The target, a type II toxin-antitoxin system RelE/ParE family toxin from Bacillota, posed a problem of mixed chemistry. Its site set leucines and tyrosines beside exposed backbone, with glutamates in one stretch and lysine and arginine in another. A binder had to cover the greasy surface while accommodating both kinds of charge.

Target sequence: MQKYRIVITDLAEADLRDIANYIANELLEPTTARKMITRIAEATFQLEQMPFRNGLVRDERLAANGIRHILVDSYIVFYVISEKEETVTIIRILYGKRQWSSLL

Starting antibody Fv: VH: QVELVQSGAEVKKPGESLKISCKGSGYTFTKYNIGWVRQAPGKGLEWMGIINPKNSLTRYSPSFQGQVTISADKSISTAYLQWSSLKASDTAMYYCARGETRFPFDHFDYWGQGTLVTVSS VL: DIALTQPASVSGSPGQSITISCTGTSSNIGGNEFVSWYQQHPGKAPKLMIYEVDDRPSGVSNRFSGSKSGNTASLTISGLQAEDEADYYCSSIDNSRGGSVFGGGTKLTVL

A model of the two together, with the target as the first chain:
Amino acid sequence: MQKYRIVITDLAEADLRDIANYIANELLEPTTARKMITRIAEATFQLEQMPFRNGLVRDERLAANGIRHILVDSYIVFYVISEKEETVTIIRILYGKRQWSSLL
Amino acid sequence: QVELVQSGAEVKKPGESLKISCKGSGYTFTKYNIGWVRQAPGKGLEWMGIINPKNSLTRYSPSFQGQVTISADKSISTAYLQWSSLKASDTAMYYCARGETRFPFDHFDYWGQGTLVTVSS
Amino acid sequence: DIALTQPASVSGSPGQSITISCTGTSSNIGGNEFVSWYQQHPGKAPKLMIYEVDDRPSGVSNRFSGSKSGNTASLTISGLQAEDEADYYCSSIDNSRGGSVFGGGTKLTVL
Repeated sequence: MQKYRIVITDLAEADLRDIANYIANELLEPTTARKMITRIAEATFQLEQMPFRNGLVRDERLAANGIRHILVDSYIVFYVISEKEETVTIIRILYGKRQWSSLL
Repeated sequence: QVELVQSGAEVKKPGESLKISCKGSGYTFTKYNIGWVRQAPGKGLEWMGIINPKNSLTRYSPSFQGQVTISADKSISTAYLQWSSLKASDTAMYYCARGETRFPFDHFDYWGQGTLVTVSS
Repeated sequence: DIALTQPASVSGSPGQSITISCTGTSSNIGGNEFVSWYQQHPGKAPKLMIYEVDDRPSGVSNRFSGSKSGNTASLTISGLQAEDEADYYCSSIDNSRGGSVFGGGTKLTVL
């Protein structure tokens, strides 16, 4: 089974911190924040195997650039695959209701 | 049927202490936040702060930090707003409201009837 | 403290549509999706009409709709009725201050 290396961009890492801070500090749910970050991390690391299993985004411009996604509750993890580099790059992690197409 | 019932109107003098209450019923109290909102006579709504009754964590507006204490007793499904020393400028209507906290939401879906606090010498 | 800007009053005739604006900054309305609208009749507690910019709670008439563009949120009431006469407040989470902030309120008069 081929394994891909997972790379997280600075923007995606900042997205994770923003999600954790919101849940912990605005919603006053620090335990839920840790659980959510753990679930996002677990879903992301599963992309080491079979990262093509998840579909391209529906936006034509983003799909043409090979942007794929997975859903984790109300959040969307956006990523691209380099077969040559055997690398999955996590580019953004955003709230699903947000106008995310303009942020990619 | 979700209901928030607040304690009755209060008439106080400057310098006196006060603790008003907000009792929730018809839902699991520890699954939602309780916020407090002030409305001075003839004025608009002011967000004072919020508490999570499950863990007792609070957040205050900078305008009210150190001016009031928000607390909860989850065993009796009740939130509290309290002053150690009232001022005449504390004369207002005070509402409690239930905060929808299913992440990522934060809005007030149910409101208490209000508690009128009058502070005069 | 931070407040969102609303017009002090708006008016309309029965059957018309009206829009109430709510202007903030990139730290609140422009920076998140946590925008709500509340209706308050005289002597009554506020009532949630819109949350998350454009969602309606169960039991709120579809005559009420919400939107935002940039730093400005809008509440639109179509088919204006006498019972819509009330004060209206917007609110948003402010990312820099923390917690929620309200607008100053708008009195809607139905002529």

All structures and outcomes here came from computational prediction, and none was measured. Numbering is sequential along each chain, and residues given without a chain belong to the target.

In the starting model, heavy-chain CDR2 met Leu28, Glu29 and Pro30, while heavy-chain CDR3 reached Tyr22, Ile23, Tyr75 and Tyr95. The light chain shared Tyr22 and Tyr95, contacted Glu26 and placed acidic side chains around Lys97.

## Round 1

Heavy-chain N33E, N52Y and P104F greatly weakened predicted binding, so the starting design remained the incumbent. The asparagines had hydrogen-bonded to the backbone of Leu27 and Leu28, and the proline had rested against Tyr95. The variant could not be placed reliably. Larger side chains may have disrupted that close fit, but none could be blamed individually.

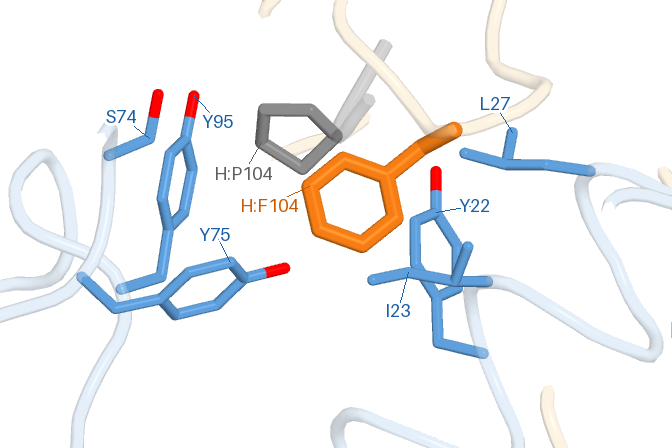
Heavy-chain P104F is overlaid on the earlier pose, with the old side chain gray, the new one orange and target residues including Tyr22, Tyr75 and Tyr95 blue. These views use one predicted model apiece and draw its polar contacts as dashes; the text counts only contacts that most of the models share.

## Round 2

Heavy-chain G99R appeared to leave predicted affinity higher, and it was carried forward. Glycine had made no steady contact, whereas arginine was long enough to hydrogen-bond to the Glu26 backbone. That reach plausibly helped, although the surroundings also shifted: among other changes, heavy-chain Arg59 gained a bond to the Asn25 backbone and heavy-chain Pro104 lost its bond to Tyr22.

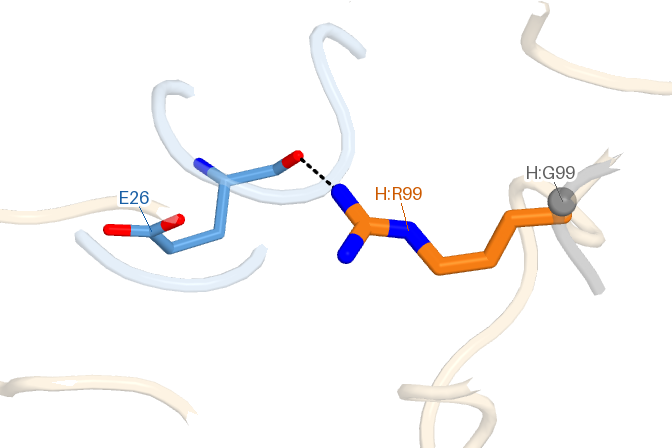
Heavy-chain G99R is shown with target Glu26.

## Round 3

The binder bearing heavy-chain L57I and R99M with light-chain I93L was predicted to engage far less tightly than the incumbent. No dependable pose emerged. Methionine could not supply arginine's side-chain hydrogen bond, a possible cause, but the other swaps also reshaped side chains that had touched Leu28, Pro30, Tyr22 and Glu26.

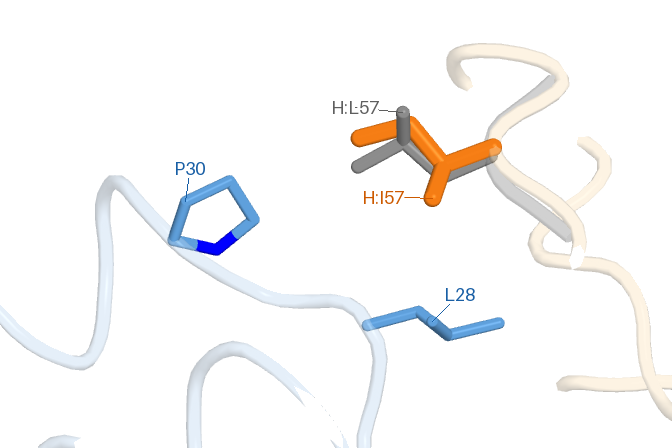
Heavy-chain L57I is overlaid on the earlier pose beside target Leu28 and Pro30.

## Round 4

Once heavy-chain N33R and T101S and light-chain I93L were made, the modelled grip was much looser. The original residues had contacted the Leu27 backbone, Glu29, and Tyr22 and Glu26, respectively. Arginine may have been too long to replace asparagine at close range, though the new pose was too uncertain to show this.

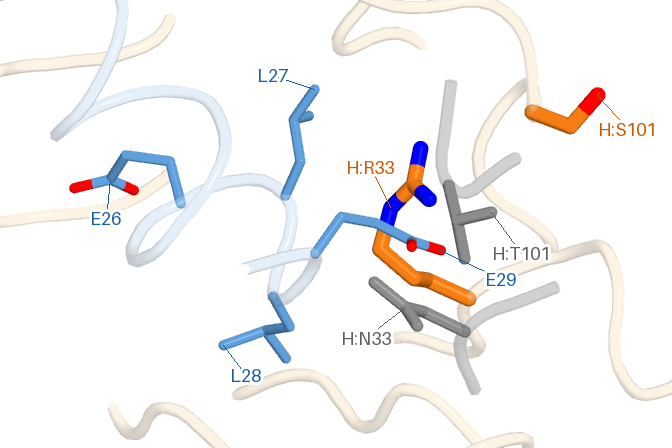
Heavy-chain N33R and T101S appear with target Glu26 through Glu29.

## Round 5

Heavy-chain L57P and F103H with light-chain I93E sharply lowered computed affinity. Heavy-chain Phe103 had nestled among Tyr22, Ile23, Ser74, Tyr75 and Tyr95, a patch that probably suited polar histidine less well. The glutamate also risked repelling Glu26, and proline could have distorted the loop facing Leu28. Without a trustworthy pose, these explanations could not be separated.

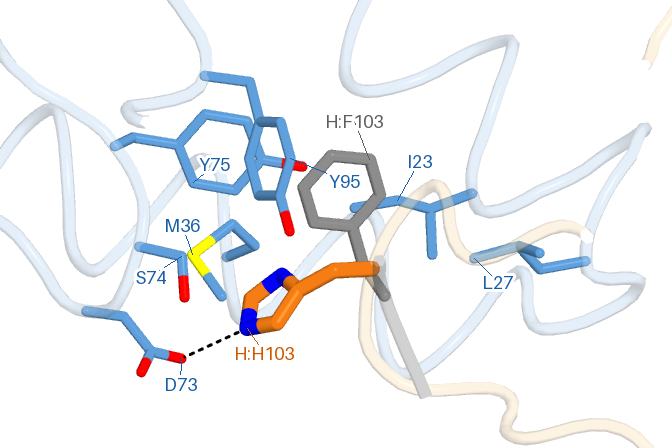
Heavy-chain F103H is shown among target residues including Ile23, Met36, Tyr75 and Tyr95.

## Round 6

Light-chain F34L, D54L and G99P weakened predicted binding severely and left the complex unresolved. Together they removed a ring lying against Tyr22, an acid paired with Lys97 and a flexible residue whose backbone bonded to Glu26. Any of these losses could have mattered.

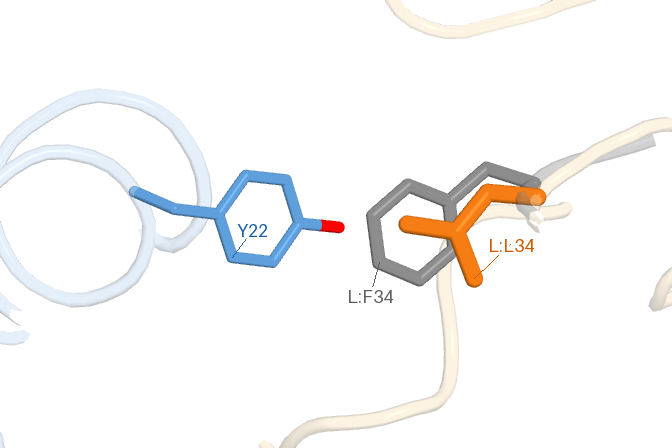
Light-chain F34L is shown beside target Tyr22.

## Round 7

Heavy-chain F103M and P104L with light-chain G99H seemed to leave computed affinity far lower. The phenylalanine and proline had fitted against the target's tyrosines, and the glycine had bonded to Glu26. Trading rigid rings for flexible side chains may have loosened that fit, but no credible arrangement was available to confirm it.

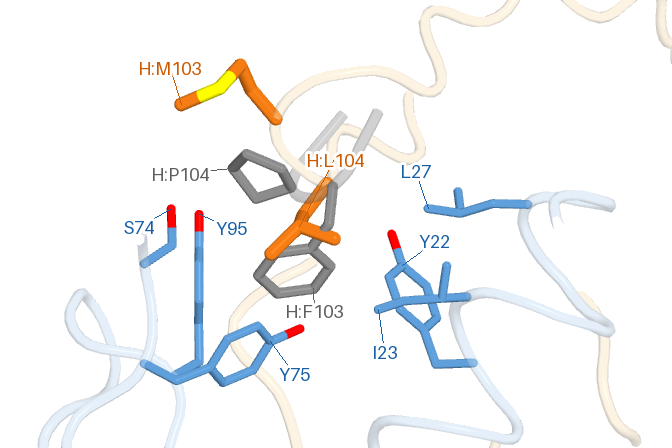
Heavy-chain P104L and F103M appear with target residues including Tyr22, Ile23, Tyr75 and Tyr95.

## Round 8

With light-chain I93T, the binder was predicted to engage about as tightly as the incumbent, which was kept. Threonine preserved isoleucine's contacts with Tyr22 and Glu26 and added a hydrogen bond to Tyr22. The new bond may only have repaid the cost of taking a hydroxyl out of water.

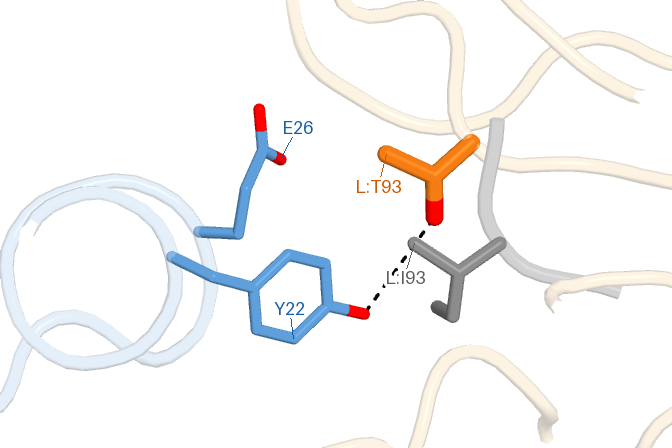
Light-chain I93T is shown with target Tyr22 and Glu26.

## Round 9

After heavy-chain R59L, the expected grip was about the same, and the substitution was not retained. Arginine had bonded to the Asn25 backbone and formed a salt bridge with Glu26, while leucine only grazed the area. Those polar contacts apparently contributed little net benefit.

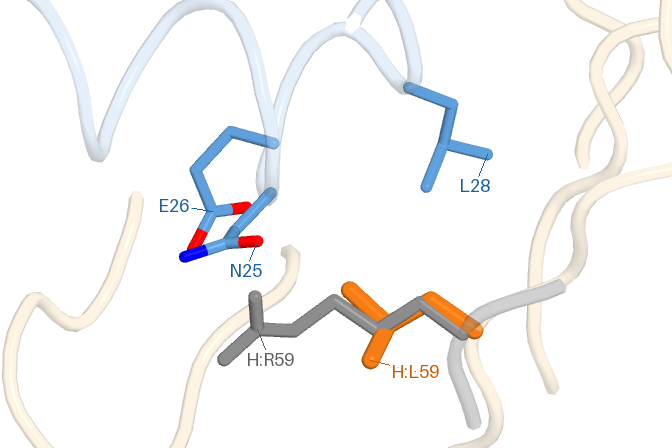
Heavy-chain R59L appears near target Asn25, Glu26 and Leu28.

## Round 10

Heavy-chain N52F and F105L with light-chain G99E cut predicted affinity steeply, leaving no reliable pose. Phenylalanine could not reproduce the asparagine's hydrogen bonds to Leu28 and Glu29, and glutamate may have brought like charge too near Glu26. Heavy-chain Phe105 had bonded to Tyr22 through its backbone, so its replacement was harder to judge.

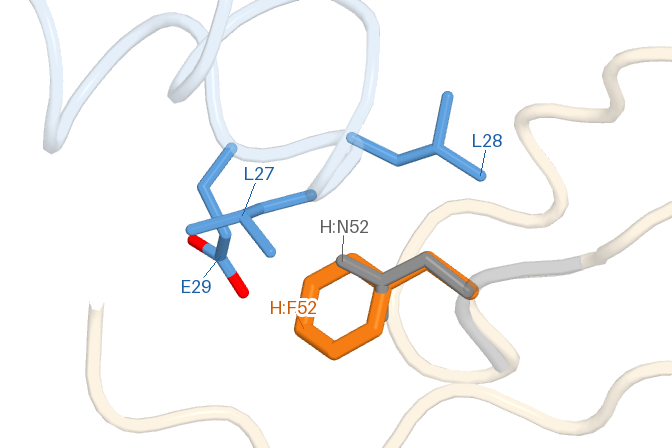
Heavy-chain N52F is overlaid on the earlier pose with target Leu27, Leu28 and Glu29.

## Round 11

Heavy-chain I51V left predicted binding essentially as it was, and the incumbent stayed. Both residues merely brushed Leu28, so removing one carbon probably changed little that the target encountered.

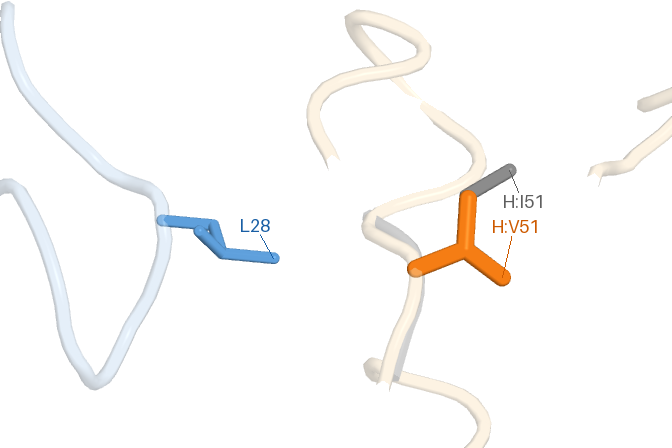
Heavy-chain I51V is shown near target Leu28.

## Round 12

Heavy-chain F105R with light-chain F34R and S96I appeared to raise modelled affinity, and all three entered the incumbent. Heavy-chain Arg105 barely reached the target and lacked its predecessor's backbone bond to Tyr22, but heavy-chain Pro104 regained one. Light-chain Arg34 still lay against Tyr22, and light-chain position 96 made no steady contact before or after. Light-chain Glu33 gained contact with Lys97 as light-chain Glu52 lost its salt bridge there. These exchanges did not clearly explain the gain.

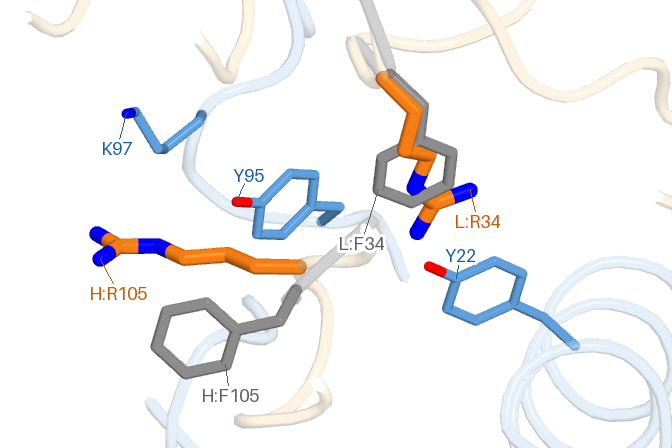
Heavy-chain F105R and light-chain F34R appear with target Tyr22, Tyr95 and Lys97.

## Round 13

The binder carrying heavy-chain I51M and K54H with light-chain G99R was computed to engage much less tightly, and its placement was uncertain. Histidine, being mostly neutral, would poorly replace lysine's salt bridge to Glu29. Light-chain Gly99 had now given way to proline, histidine, glutamate and arginine in unfavorable variants, suggesting a need for its small size or flexibility, although other substitutions always came along.

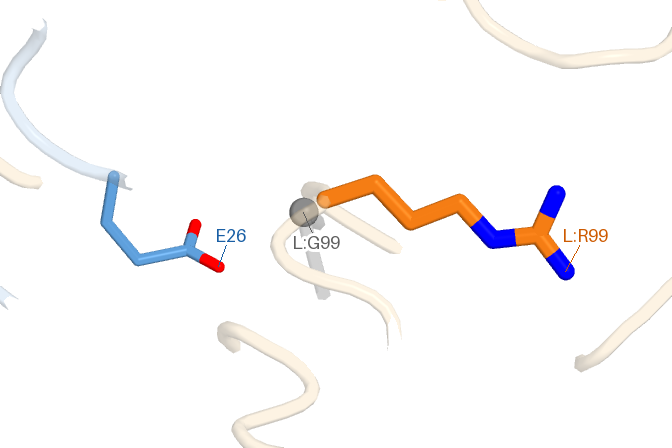
Light-chain G99R is shown beside target Glu26.

## Round 14

Once light-chain D94R was made, the predicted grip became far looser. Aspartate had only skimmed Glu26, and arginine found no steady partner despite its opposite charge. Heavy-chain Arg59 lost its bond to Asn25, but that bond had seemed dispensable in round 9. The contacts therefore left the drop unexplained; the aspartate may have supported its own loop's shape.

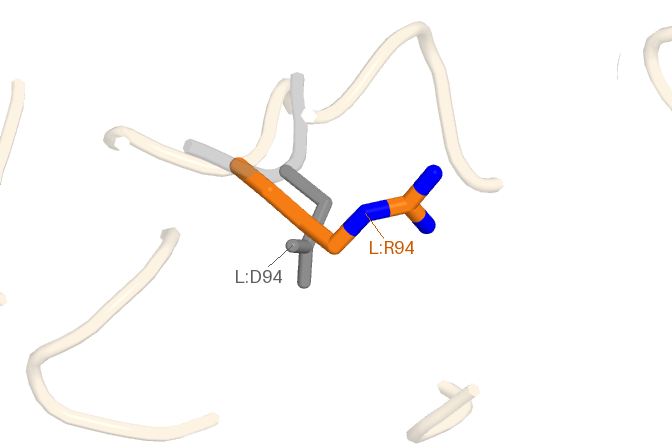
Light-chain D94R is shown with no target residue close enough to draw.

## Round 15

Heavy-chain L57I and P104L with light-chain E52F lowered expected affinity greatly. The isoleucine kept contact with Leu28 and Pro30, and the new leucine spread onto Tyr22, Ile23 and Tyr75. The phenylalanine touched Tyr95 and Lys97 but gave up glutamate's hydrogen bond to Tyr95, which also lost contact with light-chain Glu33. Added hydrophobic contact apparently could not offset the loss of polar pairing or proline's rigidity.

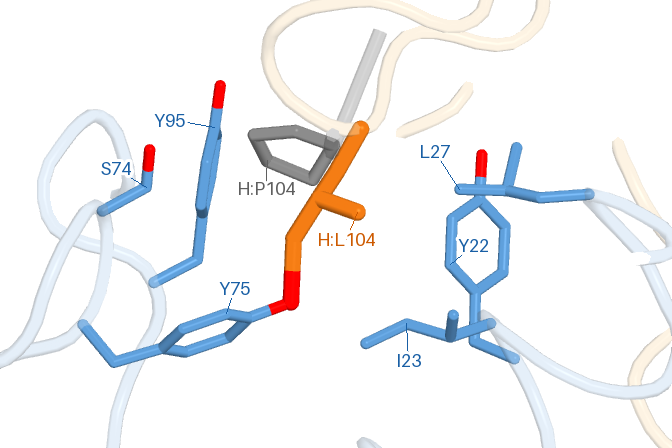
Heavy-chain P104L appears among target residues including Tyr22, Ile23, Tyr75 and Tyr95.

## Round 16

Heavy-chain Y32H and D106H with light-chain R34F strengthened predicted binding and became the incumbent. Heavy-chain His106 traded aspartate's hydrogen bond to Tyr22 for contact with Glu26 and Leu27, and heavy-chain Arg99 also settled against Leu27. The restored phenylalanine touched Tyr95 as well as Tyr22, while heavy-chain position 32 still had no steady contact. Removing an acid near Glu26 and restoring aromatic packing were both plausible contributors, but neither was isolated.

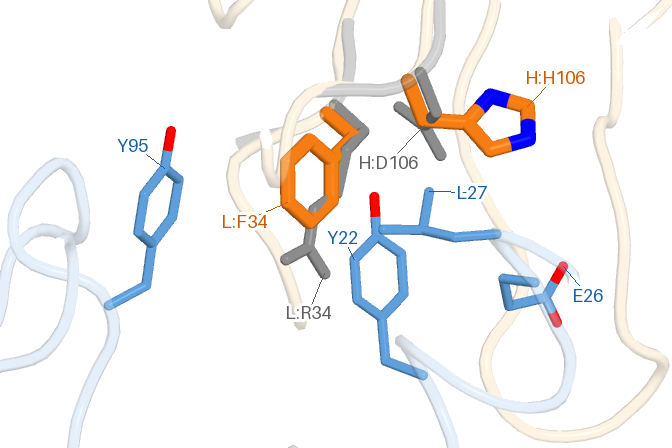
Heavy-chain D106H and light-chain R34F are shown with target Tyr22, Glu26, Leu27 and Tyr95.

## Round 17

Heavy-chain H106A with light-chain E33G and F34N seemed to leave predicted affinity much lower. Alanine surrendered most of histidine's contact with Glu26 and Leu27, glycine lost glutamate's contact with Tyr95 and Arg98, and asparagine scarcely reached Tyr22 and Tyr95. The smaller residues probably left too much of the site uncovered.

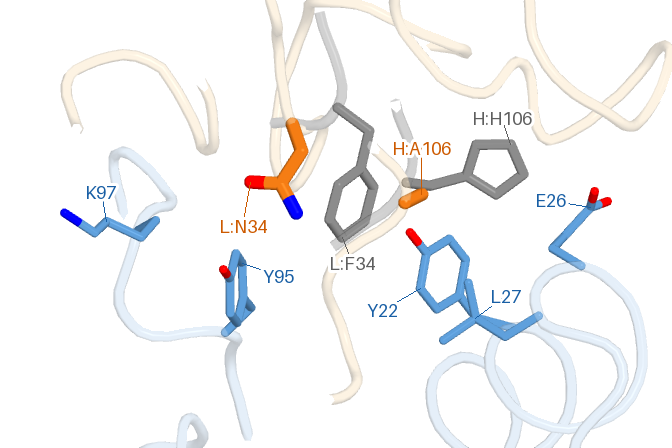
Heavy-chain H106A and light-chain F34N appear with target residues including Tyr22, Leu27 and Tyr95.

## Round 18

The binder bearing heavy-chain I51Y, L57I and R99M was modelled as engaging far less tightly than the incumbent. Contacts at the first two positions hardly changed, but methionine lost arginine's hold on Leu27. That pointed toward the arginine, although heavy-chain L57I had accompanied its removal both here and in round 3 and could have shared the blame.

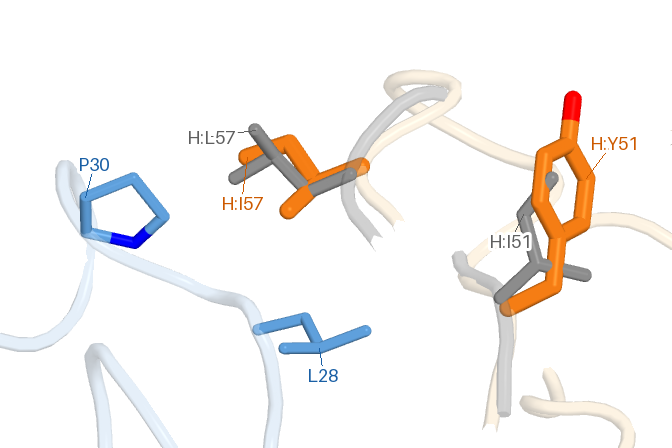
Heavy-chain L57I and I51Y are shown with target Leu28 and Pro30.

## The resulting design

The round 16 design was the best overall, with a confidently modelled interface and far better predicted binding than the start. It carried heavy-chain Y32H, G99R, F105R and D106H and light-chain S96I, with light-chain Phe34 back in place.

Final sequence: VH: QVELVQSGAEVKKPGESLKISCKGSGYTFTKHNIGWVRQAPGKGLEWMGIINPKNSLTRYSPSFQGQVTISADKSISTAYLQWSSLKASDTAMYYCARRETRFPRHHFDYWGQGTLVTVSS VL: DIALTQPASVSGSPGQSITISCTGTSSNIGGNEFVSWYQQHPGKAPKLMIYEVDDRPSGVSNRFSGSKSGNTASLTISGLQAEDEADYYCSSIDNIRGGSVFGGGTKLTVL

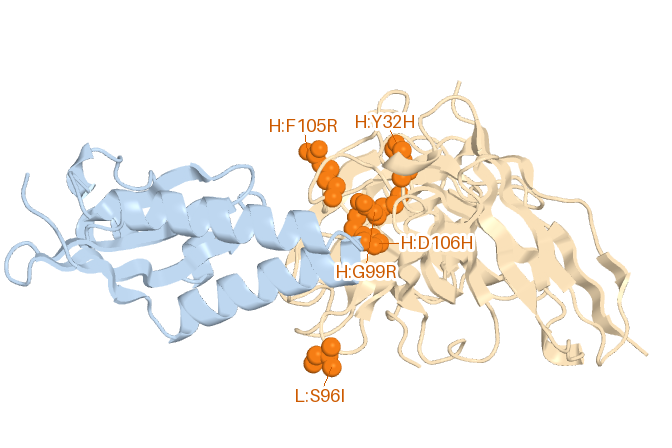
The final complex is shown with the target pale blue, the binder pale orange and side chains that differ from the start as orange spheres.

## What the target wanted

Around Glu26 and Leu27, the predictions favored a long hydrogen-bond donor at heavy-chain position 99, where arginine gave the only gain traced to a single substitution. Histidine at heavy-chain position 106 also appeared to suit this patch. Along Leu27 to Pro30, the favored designs kept short amides at heavy-chain positions 33, 52 and 55 for the exposed backbone, heavy-chain Lys54 for Glu29 and heavy-chain Leu57 for hydrophobic cover.

The tyrosine-rich surface was best served by rings: heavy-chain Phe103 and Pro104 and light-chain Phe34, though arginine at the last position had also appeared in an improved design. Acids at light-chain positions 33, 52, 54 and 55 faced Tyr95, Lys97 and Arg98, and light-chain Gly99 offered its backbone to Glu26. Most of these preferences rested on modelled contacts and grouped substitutions, so they remained inferences.

Heavy-chain I51V and R59L and light-chain I93T were each tolerated without benefit. The predictions argued directly against arginine in place of light-chain Asp94. More tentatively, they argued against enlarging the backbone-binding asparagines or light-chain Gly99, shrinking the residues covering the tyrosines, or exchanging the acids near Lys97 for hydrophobic side chains.